Antibody Fv variants against a cyanobacterial DUF1830 protein

The starting design is an antibody Fv that lays its CDR-H3 loop alongside a strand of the target, a DUF1830 domain-containing protein from Cyanophyceae. All structures here, and all verdicts on binding, are computed rather than measured.

Target sequence: MTQTLDSLPSNQSGKILCGYFNATSQIQIARIANVPNCYLERVIFPGQRILFEAPPDAQLEIHTGTKVCAILSDNILCDRLRIN

Starting design: VH: EVQLVESGGGLVQPGGSLRLSCAASGFNLNVFEINWVRQAPGKGLEWVGEIDSIGGITTTHYAESVKGRFTISRDDSKNSLYLQMNSLKTEDTAVYYCARTDRWVLIIVDEEWRKDPWGQGTTVTVSS VL: DIVMTQTPLSLSVTPGQPASISCKSSQSLVKYFDINWLNWVLQKPGQSPQRLIYEATNRDSGVPDRFSGSGSGTDFTLKISRVEAEDVGVYYCMQHLSLVTFGQGTKLEIK

Structure prediction before any mutation:
């Protein structure tokens, strides 16, 4: 172990710490709605990094376009976004 | 607990070299941006440089006053980063801190992840 | 480089009285109508710096509610509603939108 883990955040209901980075030049809308008690909806600007907690089986939907006409561009399992 | 600890300071002659270390505990250094900040005796805080990783790409940036003389590196296996200081000048005399300065936008996370710790500092004196 | 200008550079305050510190940046610290990348940092005598306020307005855990941050864009203020002896030290505003830059510091003393 390269570090002590006793101070890691205690999650509720098995949540993990996730990171996502908008590497595109487009505005994105990130959304989680596939699991109960885990809802996220946020605009992510180009170059923005977001840090959030989610269950590993949650899916982060990435929508591009305007808020009125956004199209689903990606659907990422949050376990693949695990930082810790 | 989330913590940073600096070490390696000391007395050095002008033109000499010194390597400072910053050991992290309670979090992984390769996830967060870490900065070196110094404070000359009786003076304010001055940024020295940063190391950051995003998308698997590590970047470093330096203040103009140290560019070309100082190098920041990281050893992930030891959860530590280093400040290699070469061609030291008397104006480099300072207490050197490492500090986490986060560029993540935090959305509904535990307060523990909102900490931005500073180390206790290590003193570098450059004099003849 | 983003220049941070603090006023005043020194404050001497009677205990129980308010204090106010201004910080101005040479460029807006808000990108995309979102977060102000501005922290307030306190260095107490003989100690390392510690963050008090992040994102211009949010108190860190354990910071008394007599401290408040306000402002957006280029103009920011730190207020202490009732200064106590433990509040002495040097207060810095710090931007981290582009690299990192500190204000000159404001030394707070008790009279």
């Amino acid at each position: 172990m390269t570090q002590t883990l006793d101070s890691l955040p205690s999650n509720q209901s098995g949540k993990i710490l996730c990171g996502y980075f908008n590497a595109t030049s487009q505005i994105q809308i990130a959304r989680i709605a596939n699991v109960p008690n885990c809802y996220l909806e946020r605009v992510i600007f180009p170059g923005q990094r977001i840090l959030f907690e989610a269950p590993p089986d949650a899916q982060l939907e990435i929508h591009t376009g305007t808020k009125v006409c956004a199209i689903l561009s990606d659907n990422i399992l949050c376990d693949r976004l695990r930082i810790n | 607990e989330v913590q940073l600890v600096e070490s390696g300071g000391g007395l050095v002659q002008p033109g000499g070299s010194l390597r400072l270390s910053c050991a992290a505990s309670g979090f992984n250094l390769n996830v967060f941006e870490i900065n070196w900040v110094r404070q000359a005796p009786g003076k304010g805080l001055e940024w020295v440089g940063e190391i950051d990783s995003i998308g698997g790409i590590t970047t470093t940036h330096y203040a103009e006053s140290v560019k070309g003389r100082f190098t920041i590196s990281r050893d992930d296996s030891k959860n530590s980063l280093y400040l290699q200081m070469n061609s030291l000048k008397t104006e480099d005399t300072a207490v050197y801190y490492c500090a986490r300065t986060d560029r993540w936008v935090l959305i509904i996370v535990d307060e523990e992840w909102r900490k931005d710790p500073w180390g206790q500092g290590t003193t570098v004196t450059v004099s003849s | 480089d983003i220049v941070m200008t603090q006023t005043p550079l020194s404050l001497s305050v009677t205990p129980g009285q308010p204090a106010s510190i201004s910080c101005k940046s040479s460029q807006s610290l808000v990108k995309y109508f979102d977060i102000n990348w501005l922290n307030w940092v306190l260095q107490k005598p003989g100690q390392s710096p510690q963050r008090l306020i992040y994102e211009a307005t949010n108190r860190d855990s354990g910071v008394p509610d007599r401290f408040s941050g306000s402002g957006s864009g280029t103009d920011f203020t730190l207020k202490i509603s009732r200064v106590e002896a433990e509040d002495v030290g040097v207060y810095y505003c710090m931007q981290h939108l582009s690299l990192v830059t500190f204000g000159q510091g404001t030394k707070l003393e008790i009279k």

Numbering is sequential along each chain. Binder residues are marked VH or VL, and all others belong to the target. VH Val105 and VH Ile107 pair through backbone hydrogen bonds with the target strand at Arg49 and Leu51, while VH Trp104, VH Leu106 and VH Val109 cover nearby side chains. VH Asp52 forms a salt bridge with Arg49, and VH Val31 rests on Ile83. From CDR-L1, VL Tyr32 lies against the target loop at Phe45 and Pro46, and VL Asp34 forms a salt bridge with Arg42.

Putting glutamine in place of VH Trp113 is expected to make binding weaker. The tryptophan, in CDR-H3, rests on target Leu17. The glutamine design cannot be placed reliably on the target, so the loss of hydrophobic cover is only a plausible cause. The starting design remains the incumbent, the best so far and the base for the next substitution.

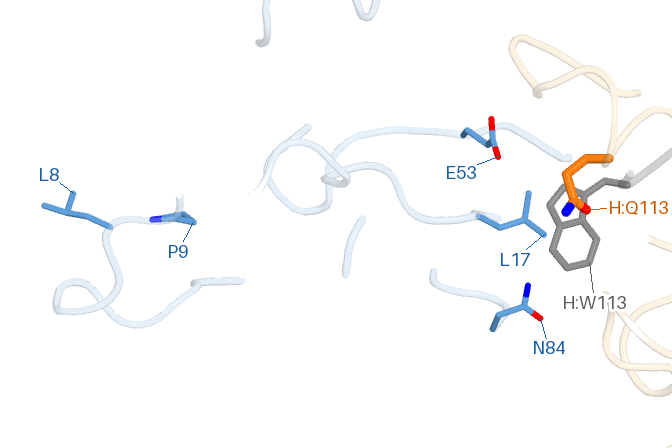
Glutamine (new, orange) in place of VH Trp113 (old, gray), with target residues including Leu17, Glu53 and Asn84 in blue. The close-ups each come from a single predicted structure, whose polar contacts are dashed; the discussion ignores those that don't recur across predictions.

In our computational screen, threonine in place of VH Val105 together with glutamate in place of VL Phe33 is predicted to strengthen binding. The valine lies against Gln48 and Ile50; threonine, similar in shape but bearing a hydroxyl, hydrogen-bonds to Gln48 and keeps the strand pairing. The glutamate meets Phe45, whereas the phenylalanine has no consistent partner. The binder also shifts: VH Asn28 and VL Tyr32 gain hydrogen bonds to the backbones of Ile83 and Gly47 respectively, while VL Asp34 loses its salt bridge. Neither substitution can be credited alone, and both carry forward in the new incumbent.

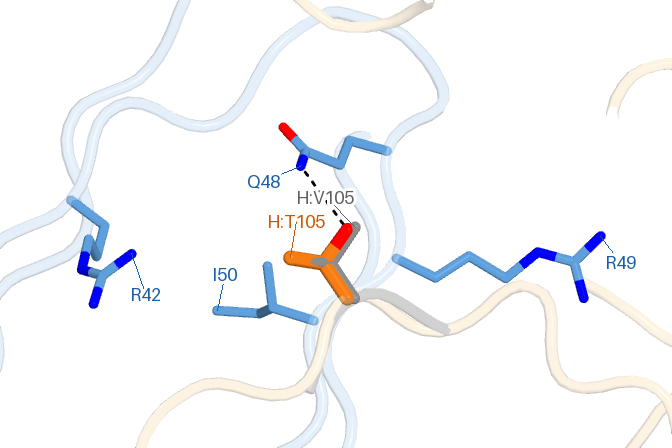
Threonine in place of VH Val105, with target Arg42, Gln48, Arg49 and Ile50.

Our model estimates that phenylalanine in place of VL Tyr32 leaves binding about the same. The ring still lies against Phe45, Gly47 and Gln48, but the hydrogen bond to the Gly47 backbone goes with the hydroxyl. This suggests that the ring matters more than that bond. The incumbent keeps tyrosine.

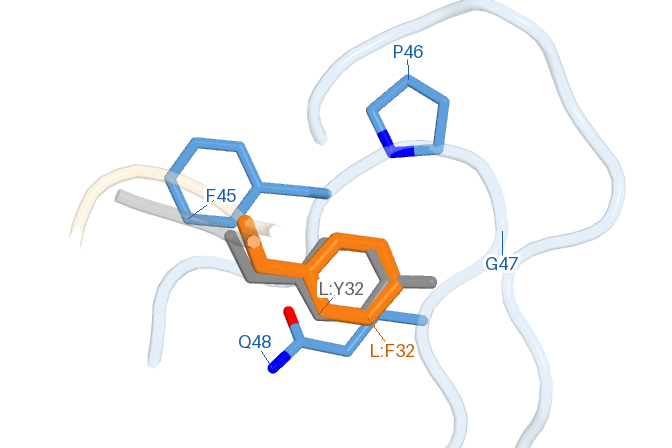
Phenylalanine in place of VL Tyr32, beside target Phe45 through Gln48.

The model says that leucine in place of VH Val31, with tyrosine in place of VH Arg103, weakens the interface. In CDR-H1, leucine only grazes Ile83, where valine sits against it, and the nearby VH Asn28 hydrogen bond disappears. In CDR-H3, tyrosine still touches Arg49 and removes a close approach of positive charges, but any benefit seems outweighed. Either substitution could be responsible, and neither is kept.

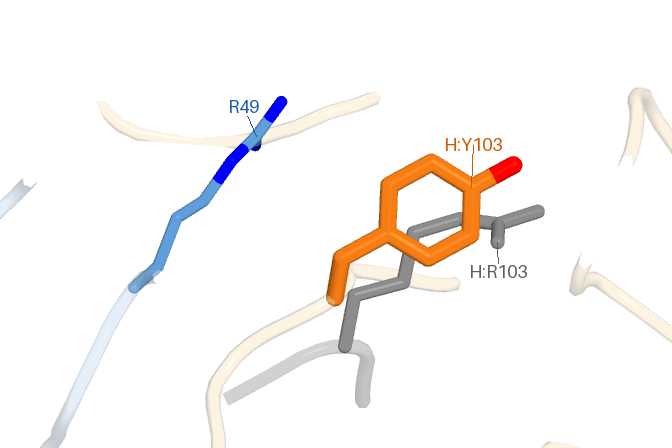
Tyrosine in place of VH Arg103, with target Arg49.

Modeling suggests that, with lysine in place of VH Arg103, the binder roughly retains its affinity. Lysine is also long and positive, and it too lies against Arg49. The VH Asn28 bond to Ile83 and a contact between VH Trp113 and Asn84 drop out, so neither appears essential. The incumbent stands.

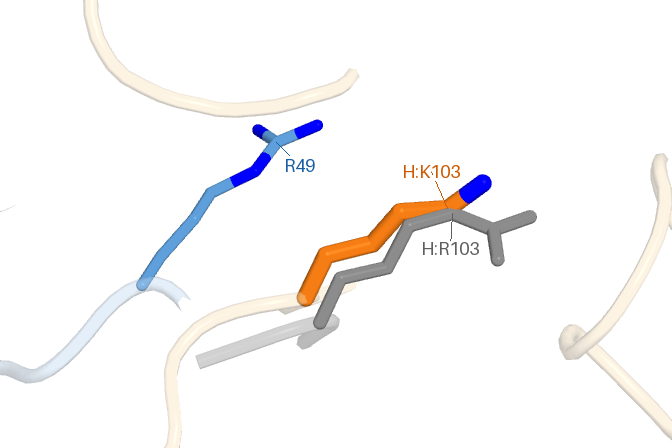
Lysine in place of VH Arg103, with target Arg49.

With phenylalanine in place of VH Asn28 and serine in place of VL Tyr32, predicted binding is greatly reduced. Both original side chains hydrogen-bond to the target backbone, and the tyrosine also covers Phase45's neighborhood, which serine is probably too small to do. No dependable structure emerges to separate the effects, and the pair is set aside.

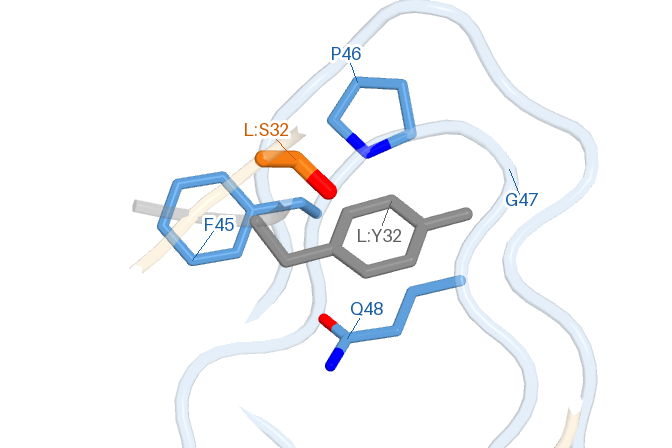
Serine in place of VL Tyr32, beside target Phe45 through Gln48.

Giving the binder threonine in place of VH Ser53 and proline in place of VL Tyr32 is expected to make binding much weaker. The serine, in CDR-H2, only brushes Arg49. Proline removes the aromatic ring from the Phe45 loop and restricts the CDR-L1 backbone, making it the likelier cause, although this design's placement is too uncertain to tell. The incumbent stays.

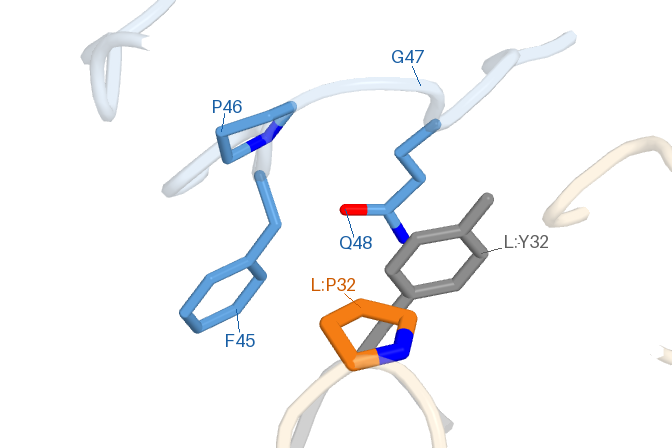
Proline in place of VL Tyr32, beside target Phe45 through Gln48.

In our screen, isoleucine in place of VH Leu106 is predicted to leave binding essentially unchanged. Either isomer rests on Leu51 in the target strand, so this hydrophobic contact seems tolerant of different branching. A new contact between VH Phe32 and Ile83 brings no evident advantage, and leucine is retained.

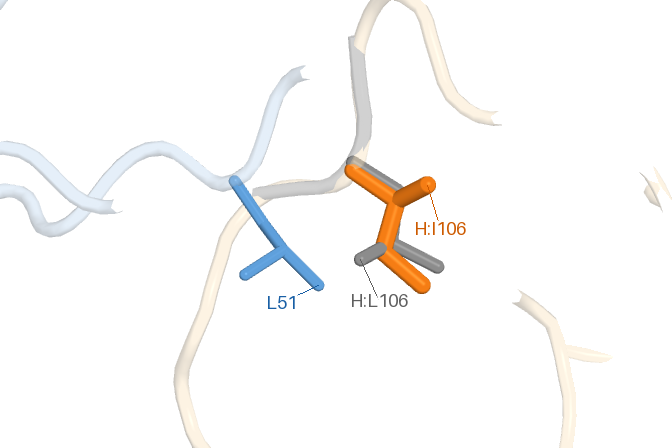
Isoleucine in place of VH Leu106, with target Leu51.

Our model estimates that tyrosine in place of VH Thr105 diminishes binding. The strand pairing survives, but the larger side chain gives up the hydrogen bond to Gln48, bonding to Arg42 and leaning on Ile50 instead. The VH Asn28 bond is also lost. A compact residue that reaches Gln48 may suit this site better, and the incumbent keeps threonine.

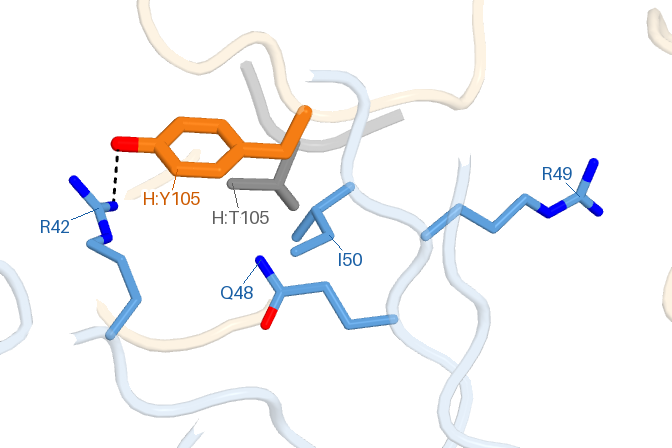
Tyrosine in place of VH Thr105, with target Arg42, Gln48, Arg49 and Ile50.

The model says that proline in place of VH Arg103 weakens the interface. Proline still touches Arg49, without the like charge, while VH Trp104 gains contact with Ile83 and VH Thr105 gains a hydrogen bond to the Arg49 backbone. These contacts do not explain the decline; strain in CDR-H3 is one possibility. Arginine stays.

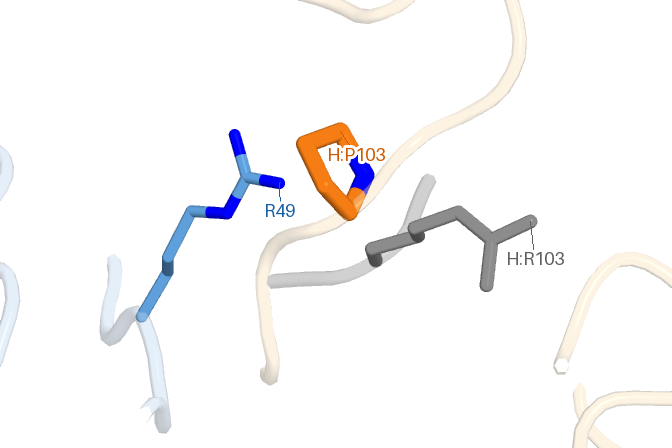
Proline in place of VH Arg103, with target Arg49.

Modeling suggests that, with arginine in place of VL Tyr32 and leucine in place of VL Ile35, the binder loses a great deal of affinity. The isoleucine makes only glancing contact with Gln48, while the tyrosine lies across Phe45, Gly47 and Gln48. The new complex cannot be modeled with confidence and is not kept. Every design lacking an aromatic ring at VL position 32 fares much worse, which points to the ring, though each also carries another substitution.

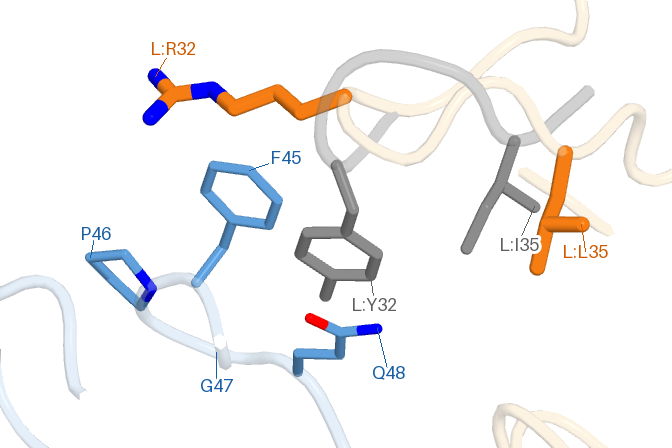
Arginine in place of VL Tyr32 and leucine in place of VL Ile35, beside target Phe45 through Gln48.

With arginine in place of VH Ile108, predicted binding is improved. Isoleucine engages the target only through backbone pairing with Glu53. Arginine preserves that pairing, lies against Leu40 and hydrogen-bonds to the backbones of Tyr39 and Glu53. Its length and its hydrogen-donating tip probably let it use carbonyl groups that isoleucine cannot. This design becomes the incumbent.

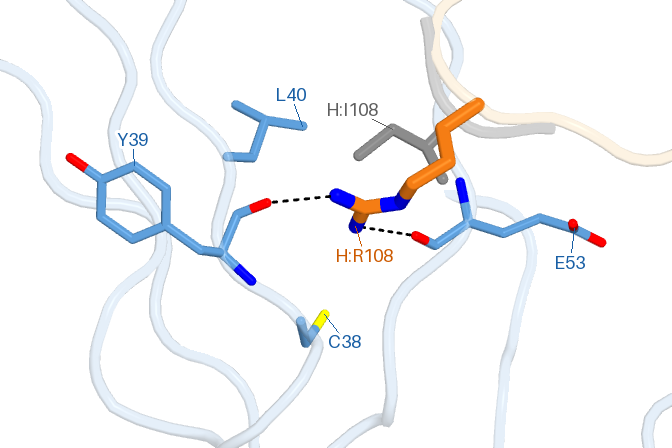
Arginine in place of VH Ile108, with target Cys38, Tyr39, Leu40 and Glu53.

Introducing lysine in place of VH Asn28 and glutamine in place of VH Trp104 is expected to make binding weaker. In this incumbent the asparagine only skims Ile83, and lysine is similarly peripheral. The tryptophan spans Gly19, Arg49, Ile50, Leu51 and Ile83, of which glutamine keeps just Arg49 and Leu51. Losing the broad indole ring is the likelier explanation, though it is not tested alone. Neither substitution carries forward.

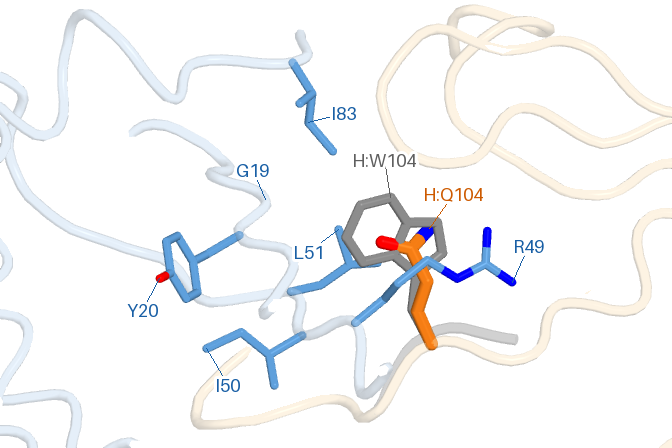
Glutamine in place of VH Trp104, with target Gly19, Arg49, Ile50, Leu51 and Ile83.

In our screen, leucine in place of VH Ile107 is predicted to make little difference to binding. It meets Arg42 and Ile50 as isoleucine does and keeps the backbone pairing with Leu51. The side chain of VH Arg108 loses its bond to the Glu53 backbone, apparently at little cost. The incumbent is unchanged.

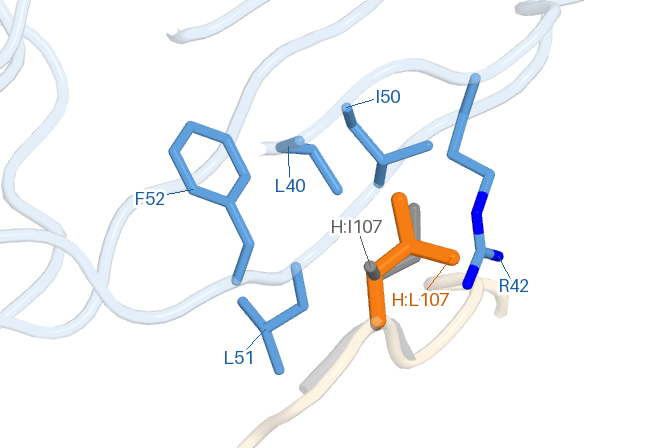
Leucine in place of VH Ile107, with target Arg42, Ile50 and Leu51.

Our model estimates that glutamate in place of VH Arg103, with phenylalanine in place of VH Arg108, sharply diminishes binding. Glutamate touches Arg49 but forms no salt bridge despite its opposite charge. Phenylalanine loses the hydrogen bonds to Tyr39 and Glu53 and the contact with Leu40, merely grazing Glu53 and Asp6 through Leu8. That fits a need for a hydrogen-bond donor at VH position 108, although the glutamate may share the blame. Both arginines stay.

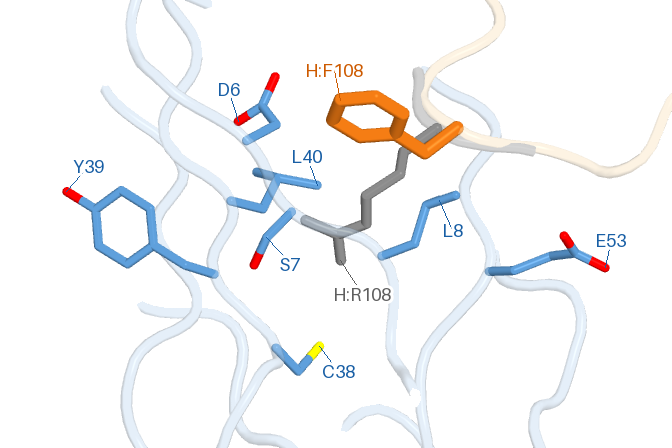
Phenylalanine in place of VH Arg108, with target Asp6 through Leu8, Tyr39, Leu40 and Glu53.

The model says that arginine in place of VH Val109 greatly weakens the interface. Valine sits against Phe52, whereas arginine finds no lasting partner. The binder shifts, and despite new contacts elsewhere, VH Arg108 loses its hold on Tyr39 and Leu40 and its backbone pairing with Glu53. A long charged side chain seems a poor match for this hydrophobic spot, and the incumbent keeps valine.

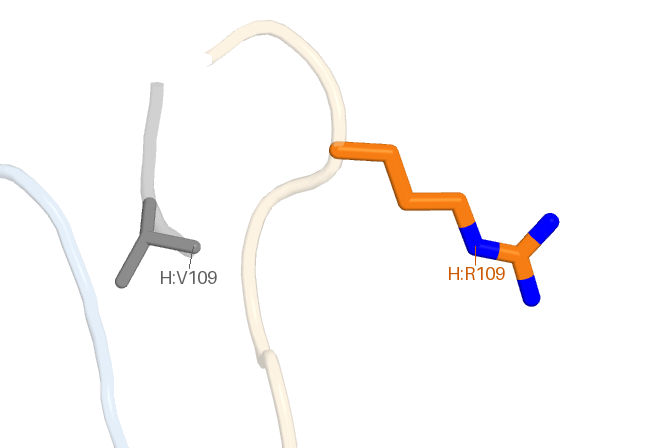
Arginine in place of VH Val109, with the old binder laid onto the new pose and no target residue near enough to draw.

Modeling suggests that, with proline in place of VH Ile54 and serine in place of VH Asp110, the binder gains affinity. In CDR-H2, proline keeps the isoleucine's contact with Phe21 but not with Arg49. In CDR-H3, aspartate holds a negative charge close to Glu53; serine offers a side-chain hydrogen bond instead and keeps the one from its backbone. Relief of repulsion is a plausible reason, but VH Glu112 now approaches Glu53, VH Arg108 loses its bonds to that residue, and the proline's share is unknown. Both substitutions are kept.

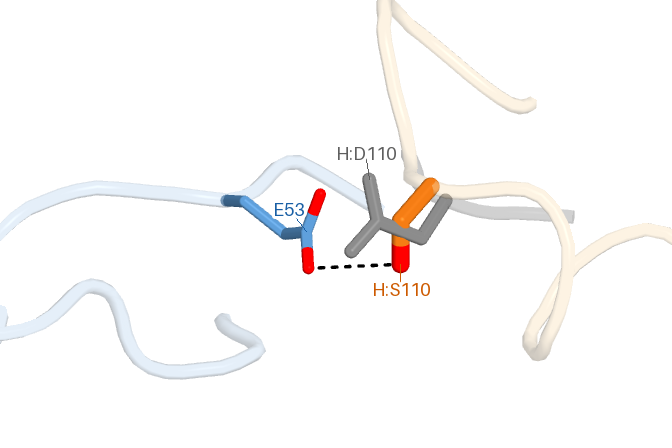
Serine in place of VH Asp110, with target Glu53.

This last design is the best overall, with a confidently modeled interface and predicted binding far better than that of the start. It carries VH Pro54, VH Thr105, VH Arg108, VH Ser110 and VL Glu33.

Final design: VH: EVQLVESGGGLVQPGGSLRLSCAASGFNLNVFEINWVRQAPGKGLEWVGEIDSPGGITTTHYAESVKGRFTISRDDSKNSLYLQMNSLKTEDTAVYYCARTDRWTLIRVSEEWRKDPWGQGTTVTVSS VL: DIVMTQTPLSLSVTPGQPASISCKSSQSLVKYEDINWLNWVLQKPGQSPQRLIYEATNRDSGVPDRFSGSGSGTDFTLKISRVEAEDVGVYYCMQHLSLVTFGQGTKLEIK

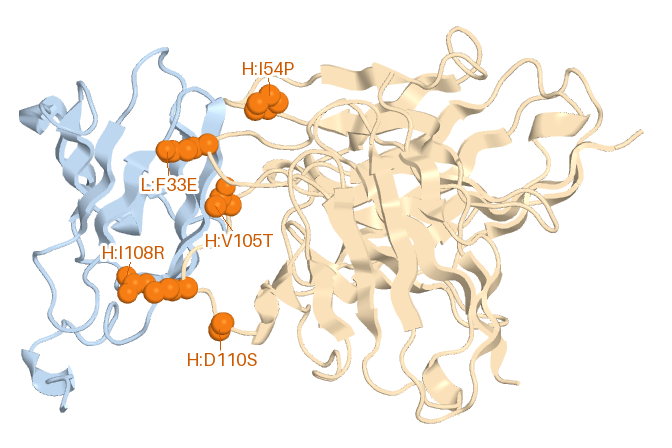
The final complex, with the target in pale blue, the binder in pale orange and the side chains that differ from the start as orange spheres.

The predictions favor a binder that pairs its CDR-H3 backbone with the target strand at Arg49 and Leu51 and covers the surrounding hydrophobic surface. That means tryptophan at VH 104 and VH 113, leucine or isoleucine at VH 106 and VH 107, and a small hydrophobic residue at VH 109 against Phe52. An aromatic ring at VL 32, tyrosine or phenylalanine, holds the Phe45 loop. Among polar residues, they favor arginine at VH 108 reaching the Tyr39 backbone, and arginine or lysine at VH 103 despite the nearby Arg49. Small hydroxyl side chains at VH 105 and VH 110 appear to suit Gln48 and Glu53, though each enters alongside another substitution.

The predictions argue against bulk at VH 105, proline at VH 103, a long charged side chain at VH 109 and, less certainly, an acid at VH 110. They also argue against giving up the aromatic rings at VH 104, VH 113 or VL 32.